# Reading a helical minibinder against ATP synthase subunit delta

The target is ATP synthase subunit delta from Eubacteriales, part of the stalk that holds the two halves of the bacterial enzyme together.

Target sequence: MTGRGREYASALFDVAVSDDCLDEVYEGLKVIREVLEGSEEFVELLMSPAIPKEERVHIVEQSFGGNVCEDLVAFMCVLTEKSHVRDLWECFEVFDELYKEAARKSTAIIRSAVELSDDAKKRLVEKLQKISGHSVEPVYRIDESLIGGVIVEMEGMRLDGSIRKKLQEIKEVMEP

The site is a mostly helical surface with a greasy centre (target Val31, Val35, Leu36, Phe42, Leu45, Ile59, Phe64) ringed by acids (target Glu27, Glu34, Glu41, Glu54, Glu55). The binder is a 68-residue, arginine-rich minibinder. Its helix 3 covers the centre, and helix 1 lies along target Glu55.

Starting design: MSRRRKRFRRRLRRLLEENEEVFEELIEDGDDDDREMARFLRRIVRIVFSFFRRIARVVRRRRRRRRR

Modelled complex:
Amino acid sequence: MTGRGREYASALFDVAVSDDCLDEVYEGLKVIREVLEGSEEFVELLMSPAIPKEERVHIVEQSFGGNVCEDLVAFMCVLTEKSHVRDLWECFEVFDELYKEAARKSTAIIRSAVELSDDAKKRLVEKLQKISGHSVEPVYRIDESLIGGVIVEMEGMRLDGSIRKKLQEIKEVMEP
Amino acid sequence: MSRRRKRFRRRLRRLLEENEEVFEELIEDGDDDDREMARFLRRIVRIVFSFFRRIARVVRRRRRRRRR
Repeated sequence: MTGRGREYASALFDVAVSDDCLDEVYEGLKVIREVLEGSEEFVELLMSPAIPKEERVHIVEQSFGGNVCEDLVAFMCVLTEKSHVRDLWECFEVFDELYKEAARKSTAIIRSAVELSDDAKKRLVEKLQKISGHSVEPVYRIDESLIGGVIVEMEGMRLDGSIRKKLQEIKEVMEP
Repeated sequence: MSRRRKRFRRRLRRLLEENEEVFEELIEDGDDDDREMARFLRRIVRIVFSFFRRIARVVRRRRRRRRR
């Protein structure tokens, strides 16, 4: 491994997070991996010097456009233009690591009018971990504008409506 | 070589914009000097259209699994 696939995976991961499409990119990478593993002739075609680079990129656009998200189409075009398509195999492995690590960690910003006791902090973190299914790293902030209770904001976590509702219920129970 | 390369590029783009059924019509009128180019174009189009069908099949299958 050259380490170049790791750099590509990290860059793609950063773009996917920035564009709020991490799940789409992850699923699209699994599609790309599956089709390319059974399509060595296509990989060879994308690396062929007998085909001008512009035409290889056009083939990528036509093949992946509409089948995976736009960030992945652009990514494949870059790899094709640089003749680095074979770095994809390392990229798949590294992105899988990054995706799973992100899915297992969440930061919780916890705002309260007064400092929470150590026992309250421990109980809150344990409850957040049970509800989210993630490892939770708390960041405590005092917000004197709060009359009472606690506001919890989860970062780095992909929330659905049922989790958000449960978090709101926790906020109400934790009021002093 | 430049003239041949320009014709190759133009033919390839047209073939990729059309379906597989039309590519034989677009290739067959090459002269004898272009027989190797025609064979190469046929191979490229075959590989690309085979890949189109493969990726569409995979995407459809994975979308079914996610819905279940």

Nothing here has been measured: the structures and the binding outcomes are all predictions from modelled complexes of binder and target. Each variant is compared with the parent, meaning the best design so far.

## Helix 3 over the greasy centre

The first variant carries R5Y and I47R. In the parent, binder Arg5 (helix 1) has no lasting contact, while binder Ile47 (helix 3) rests against target Glu41, Phe42 and Leu45. The R5Y/I47R substitution is predicted to reduce affinity for the target by a large margin, so the parent stays. The model finds no docked arrangement it trusts, so there are no new contacts to read. A likely factor is the charge that I47R brings to Phe42 and Leu45, though R5Y came with it.

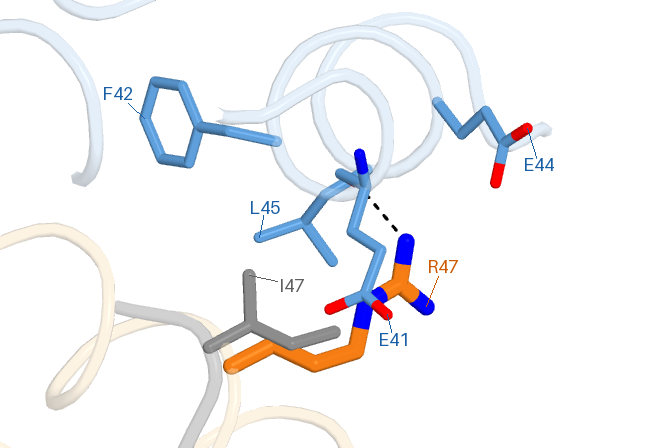
Close-up of I47R, old side chain gray, new one orange, with target Glu41, Phe42, Glu44 and Leu45 in blue. Dashes in these pictures mark polar contacts in a single prediction; the discussion ignores those that don't recur across predictions.

Next come R46Y and V58M, both on helix 3. Binder Arg46 forms a salt bridge with target Glu41, and binder Val58 sits against target Val31, Glu34 and Val35. Once R46Y and V58M are made, the binder is predicted to grip the target much more loosely than the parent does, and the parent is kept. Again no reliable pose emerges. Tyr46 cannot replace the positive charge facing Glu41, which may be part of the loss; the share due to V58M is unknown.

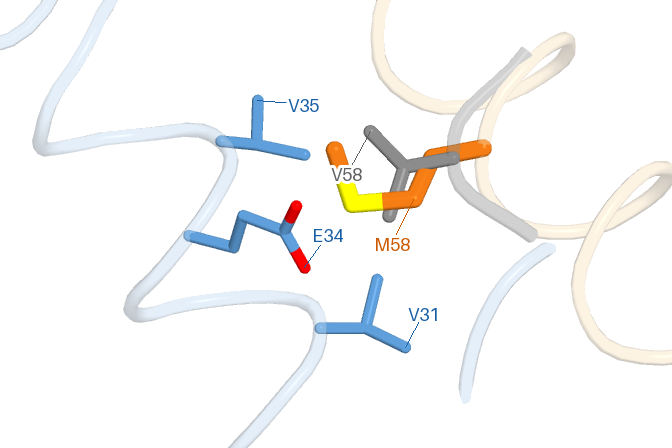
Close-up of V58M with target Val31, Glu34 and Val35.

The following variant pairs F40Y with R54W. Binder Phe40 covers target Ala50 and Ile51; binder Arg54 lies along target Val35 and Gly38 and its side chain hydrogen-bonds to the backbone of Val35. Our model suggests that F40Y with R54W strongly hinders recognition of the target. The parent is unchanged, and the variant's contacts cannot be assigned. Trp is much bulkier than Arg and may crowd the surface near Gly38, but the pair leaves that unproven.

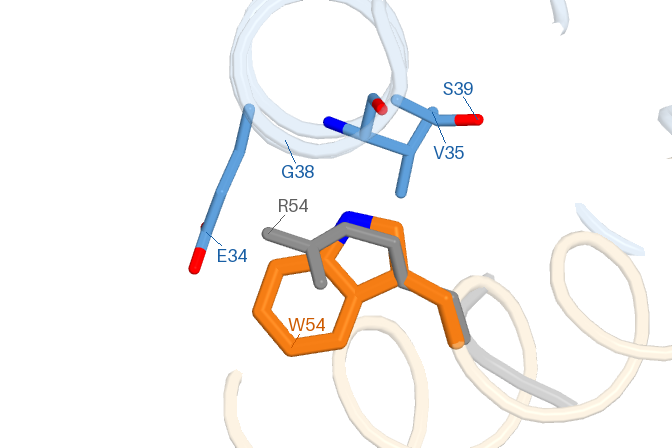
Close-up of R54W with target Glu34, Val35, Gly38 and Ser39.

## From the Glu27 end to the centre

R66P is made alone, near the end of helix 3, where binder Arg66 only grazes target Glu27. For R66P, the model expects binding to hold, and the parent carries on unaltered. Pro66 has no steady contact with the target. The likely reason is simple: the old side chain was contributing little in this pose.

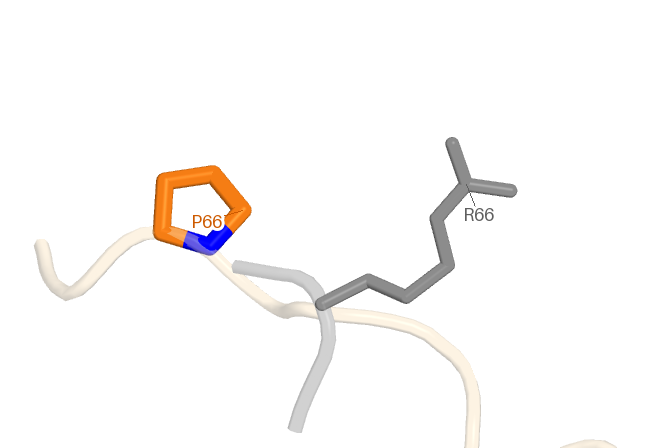
Close-up of R66P, with the old binder laid onto the new pose; no target residue is close enough to be drawn.

R9K and I55R are tried together. Binder Arg9, on helix 1, rests on target Glu55 and forms a salt bridge with it; binder Ile55, on helix 3, nestles among target Val31, Val35, Phe64 and Asn67. R9K with I55R weakens binding severely in the prediction, so neither edit is carried forward. No dependable pose is left to inspect. Lys keeps the charge at position 9, so the charge I55R puts among greasy residues is the likelier problem, though not an isolated one.

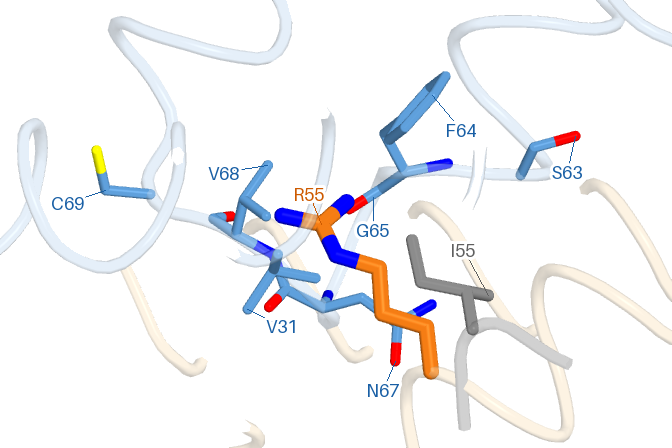
Close-up of I55R, laid onto the earlier design's pose, with target Val31, Ser63, Phe64, Gly65, Asn67, Val68 and Cys69.

F51Y and R54N fall close together on helix 3. Binder Phe51 reaches target Val35, Leu36, Ser39, Phe42, Ser63 and Phe64, while Arg54 has the Val35 and Gly38 contacts described above. The F51Y/R54N substitution is predicted to reduce affinity for the target by a wide margin, and the parent remains. The interface can't be modelled with confidence. The polar hydroxyl added by F51Y may suit this largely greasy pocket poorly, but R54N could share the blame.

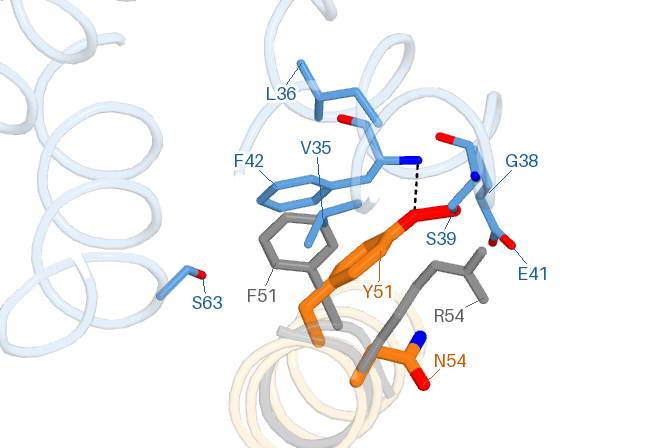
Close-up of F51Y and R54N with target Val35, Leu36, Gly38, Ser39, Glu41, Phe42 and Ser63.

I47L and R62K are milder changes. Ile47 still faces target Glu41, Phe42 and Leu45 in the parent, and binder Arg62 rests on target Lys30 while making a salt bridge with target Glu34. Once I47L and R62K are made, the binder is expected to hold the target far more loosely than the parent, which therefore stays. The model commits to no pose. Greasiness is kept at 47 and charge at 62, so simple chemistry doesn't explain the size of the drop.

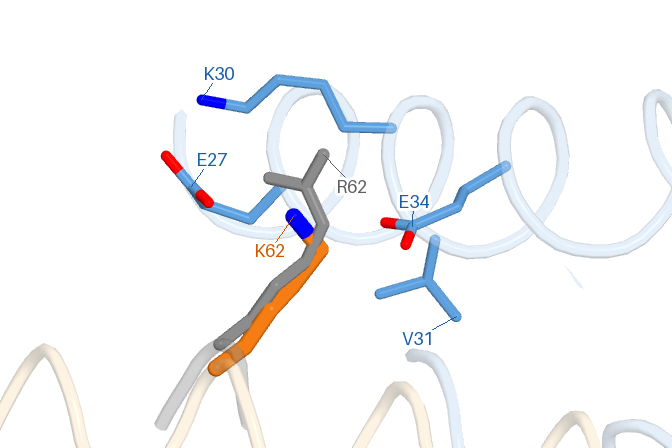
Close-up of R62K with target Glu27, Lys30, Val31 and Glu34.

## Positions 52 and 54, and the helix 1 edge

This variant combines F52R with R54Y. Binder Phe52 sits on target Gln62 and Ser63; Arg54 still touches Val35 and Gly38. Our model suggests that F52R with R54Y enhances recognition of the target, and this variant becomes the new parent. Arg52 now lies on Ser63, and Tyr54 keeps Val35 and Gly38 while hydrogen-bonding to the backbone of target Glu34. Arg66 gains a salt bridge with target Glu27, though Arg46 loses its own with Glu41 and Val58 its contact with Val31. One plausible reason is that a polar Arg suits Gln62 and Ser63 better than Phe does, but the two edits are not separated.

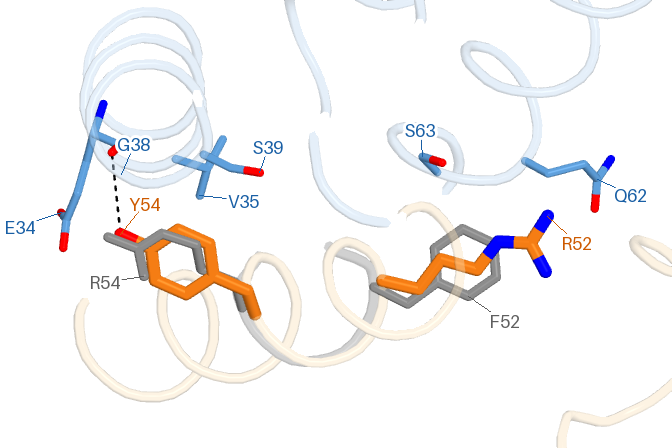
Close-up of R54Y and F52R with target Glu34, Val35, Gly38, Ser39, Gln62 and Ser63.

R52F returns position 52 to Phe, and R62N changes Arg62, which rests on target Lys30 and pairs with target Glu34. For R52F with R62N, the model expects binding to fall steeply, so Arg52 and Arg62 both remain in the parent. No trustworthy contacts replace the old ones. Asn62 has no charge to offer Glu34, a probable contributor alongside whatever R52F costs.

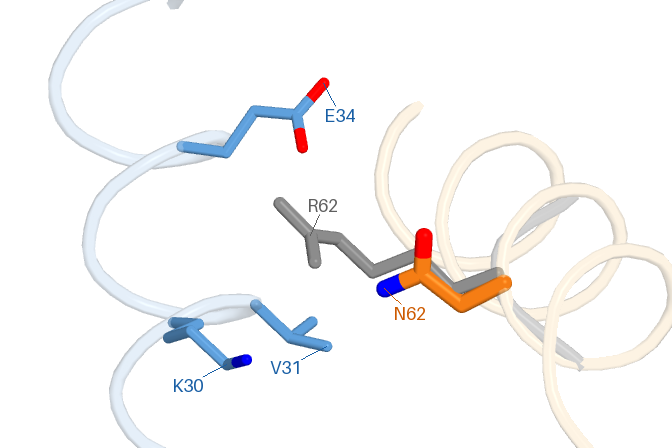
Close-up of R62N with target Lys30, Val31 and Glu34.

E17D and V45M come next. Binder Glu17, on helix 1, only skims target His58, and binder Val45, on helix 3, has no steady target contact. E17D with V45M improves binding in the prediction, and the pair joins the parent. Asp17 hydrogen-bonds to target His58 and Gln62, while Met45 still touches nothing on the target. Nearby, Leu16 rests on His58 and its backbone hydrogen-bonds to Gln62, and Arg9 reaches target Glu54. The shorter acid may simply fit these polar neighbours better; V45M's share is unknown.

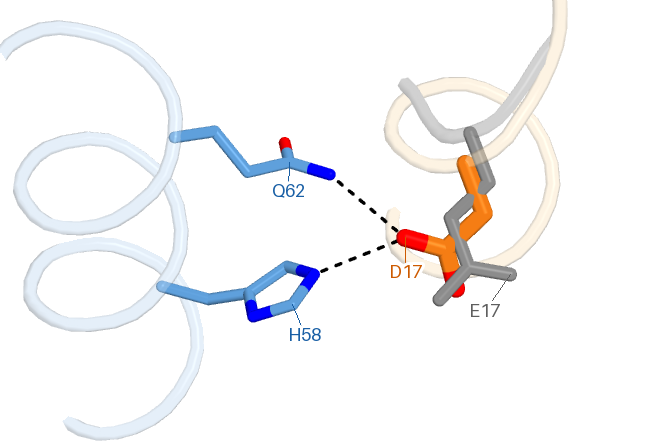
Close-up of E17D with target His58 and Gln62.

V48W and F51D return to the middle of helix 3. Binder Val48 covers target Ile59, and Phe51 fills the pocket from target Val35 to Phe64. The V48W/F51D substitution is predicted to reduce affinity for the target drastically, leaving the parent as it was. The modelled complex is too uncertain to give contacts. A negative charge in a greasy pocket is a likely cause, with the bulk of Trp48 a possible second.

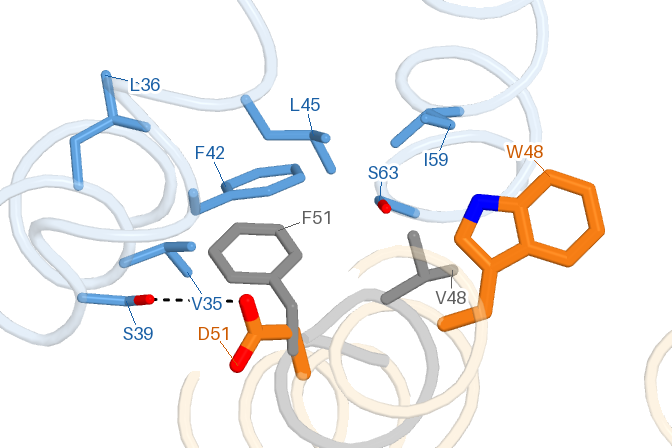
Close-up of F51D and V48W with target Val35, Leu36, Ser39, Phe42, Leu45, Ile59 and Ser63.

## Around Pro52, Glu54 and Glu55

R9E stands alone. Binder Arg9 now leans on target Pro52, Glu54 and Glu55 and has a salt bridge with Glu55. Once R9E is made, the binder is predicted to grip the target far more loosely than the parent does, and Arg9 is retained. Glu9 keeps only Pro52. Arg5 picks up Pro52, but Leu16, Asp17 and Arg52 all lose hydrogen bonds to target Gln62. The reason is probably charge: an acid here faces two more acids.

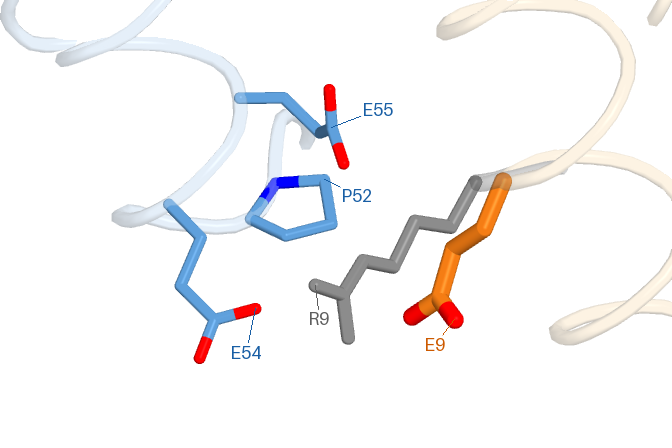
Close-up of R9E with target Pro52, Glu54 and Glu55.

I47V is also made alone, trimming the side chain that covers target Glu41, Phe42 and Leu45. Our model suggests that I47V hinders recognition of the target, a plain loss rather than a collapse, and the parent keeps Ile47. Val47 touches the same three residues, while Arg9 loses Glu54 and Tyr54 its hydrogen bond to the Glu34 backbone. The smaller Val may fill the space less well, though the contacts only hint at this.

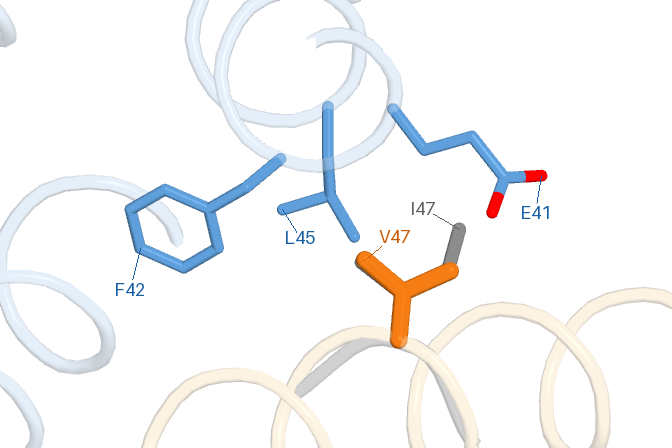
Close-up of I47V with target Glu41, Phe42 and Leu45.

G30V lies on helix 2, where binder Gly30 has no steady contact with the target. For G30V, the model expects binding to rise, and Val30 enters the parent. Val30 doesn't touch the target either. The changes appear on helix 1, where Arg5 now rests on target Pro52 and its side chain hydrogen-bonds to the backbone of target Pro49 and Ala50. Val is less flexible than Gly, so a steadier binder is a possible, indirect reason.

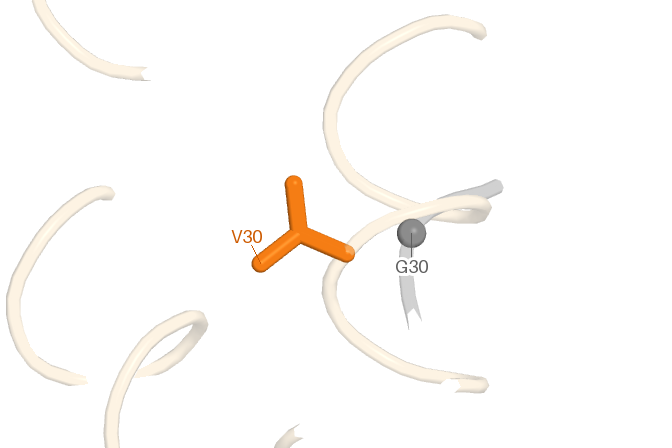
Close-up of G30V; no target residue is close enough to be drawn.

R63E reverses a charge on helix 3, where binder Arg63 brushes target Gly66 and Asn67. R63E has no effect on binding in the prediction, and the parent keeps Arg63. Glu63 makes no steady contact, and Arg5 loses its contacts with Pro49, Ala50 and Pro52. Gly66 and Asn67 carry no charge, which may be why the reversal costs so little.

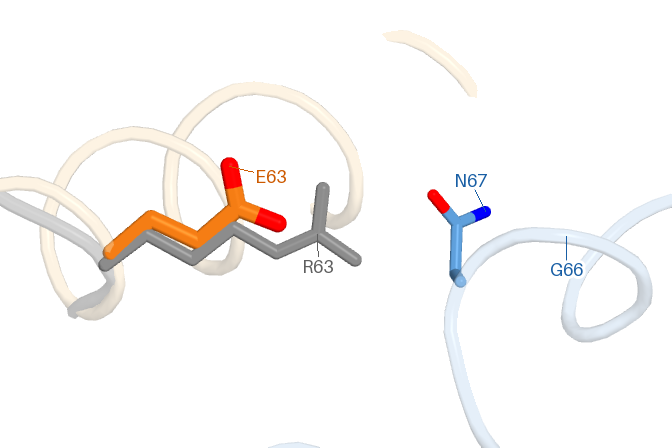
Close-up of R63E with target Gly66 and Asn67.

## Edges and centre of helix 3

F40L and R52K are paired. Binder Phe40 rests on target Ala50, and Arg52 hydrogen-bonds to target Gln62. The F40L/R52K substitution is predicted to be neutral with respect to affinity for the target, so the parent is unchanged. Leu40 loses steady contact, while Lys52 keeps the hydrogen bond and lies against Gln62 and Ser63. Lys is also long and positively charged, which probably makes it a fair stand-in for Arg here.

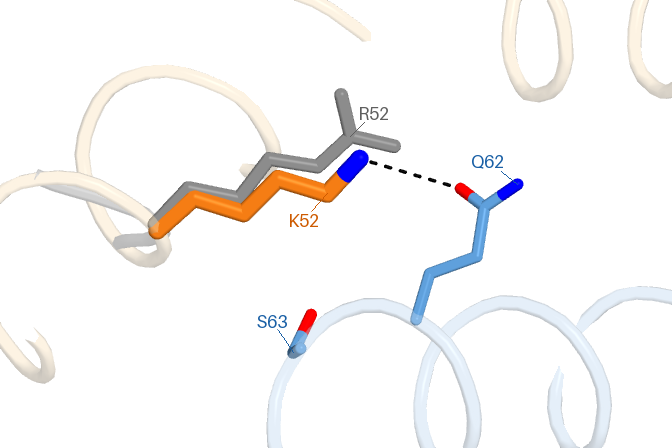
Close-up of R52K with target Gln62 and Ser63.

R5L and I47V are combined. Arg5 holds the Pro49 and Ala50 backbone and touches Pro52; Ile47 covers target Glu41, Phe42 and Leu45. Once R5L and I47V are made, the binder is expected to grip the target about as tightly as the parent, which stays in place. Leu5 merely grazes Pro52, and Val47 keeps all three of its neighbours. I47V alone looked worse in an earlier parent, and the contacts don't show why it is tolerated here.

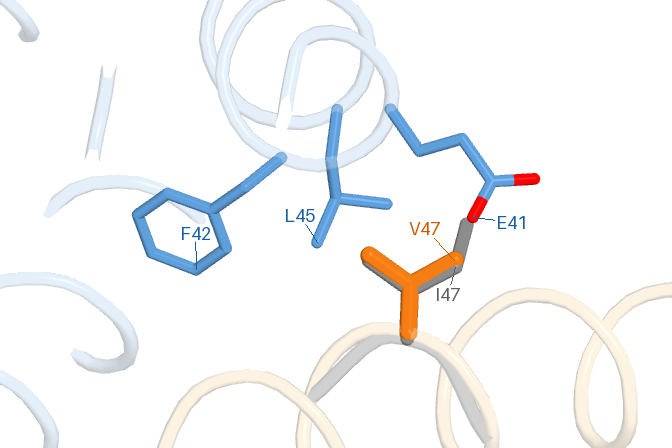
Close-up of I47V with target Glu41, Phe42 and Leu45.

F51M tests the central pocket by itself, replacing the Phe that reaches target Val35, Leu36, Ser39, Phe42, Ser63 and Phe64. Our model suggests that F51M does not affect recognition of the target, and the parent keeps Phe51. Met51 holds only Val35 and Phe42. Ile55 trades Val31 for Ser63, and Val58 gains Val31. Met is greasy too, which probably lets it serve in this pocket.

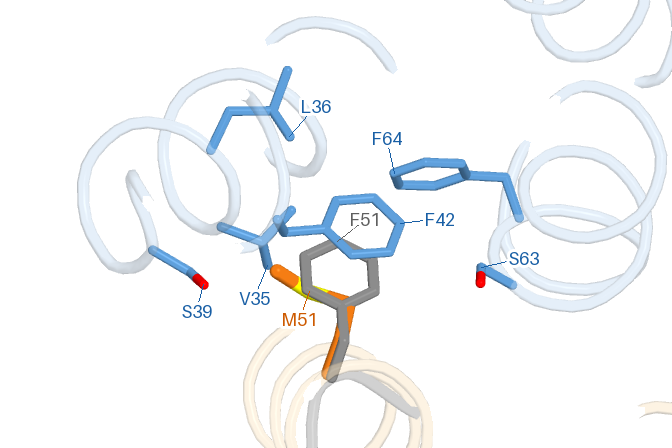
Close-up of F51M with target Val35, Leu36, Ser39, Phe42, Ser63 and Phe64.

The overall best is therefore the G30V variant, which also carries F52R, R54Y, E17D and V45M. It is predicted to bind far better than the starting design, with a confidently modelled interface.

Best design: MSRRRKRFRRRLRRLLDENEEVFEELIEDVDDDDREMARFLRRIMRIVFSFRRYIARVVRRRRRRRRR

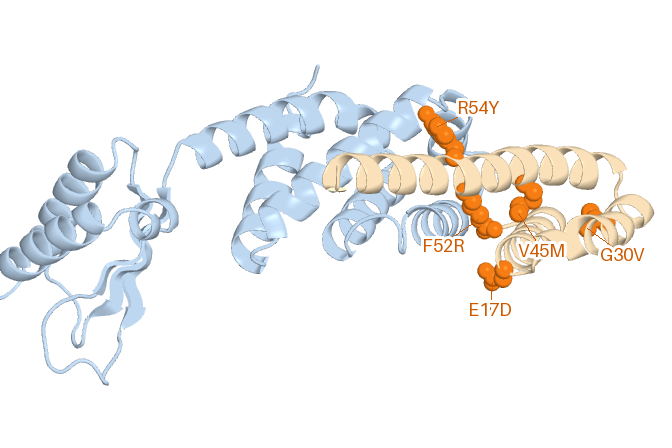
The whole complex, target pale blue and binder pale orange, with side chains that differ from the start as orange spheres.

## What this target wants from a binder

The predictions favor a greasy stripe on helix 3 facing the target's centre. Position 51 accepts Phe or Met, while the variants with Tyr or Asp there fall sharply, each alongside another edit. Ile is the safest choice at 47: Val ranges from worse to neutral, and Leu and Arg appear only in pairs that fail. Ile55 and Val58 also belong to this stripe, though their replacements were never tested alone.

Around it, the predictions favor positive charge facing the target's acids. Arg9, near Glu54 and Glu55, has the clearest support, since R9E alone is very costly. Arg62 facing Glu34 is worth keeping, but both of its replacements came with other edits. Position 52, beside Gln62 and Ser63, appears to suit Arg or Lys, and Tyr at 54 works in company with Arg52. Asp17 offers a polar match to His58 and Gln62.

Positions 63 and 66 look forgiving, as each tolerated a single edit that removed its positive charge. What to avoid is an acid facing Glu54 and Glu55 and, with less certainty, charge in the greasy centre. G30V is a reminder that a residue with no target contact can still shift the prediction.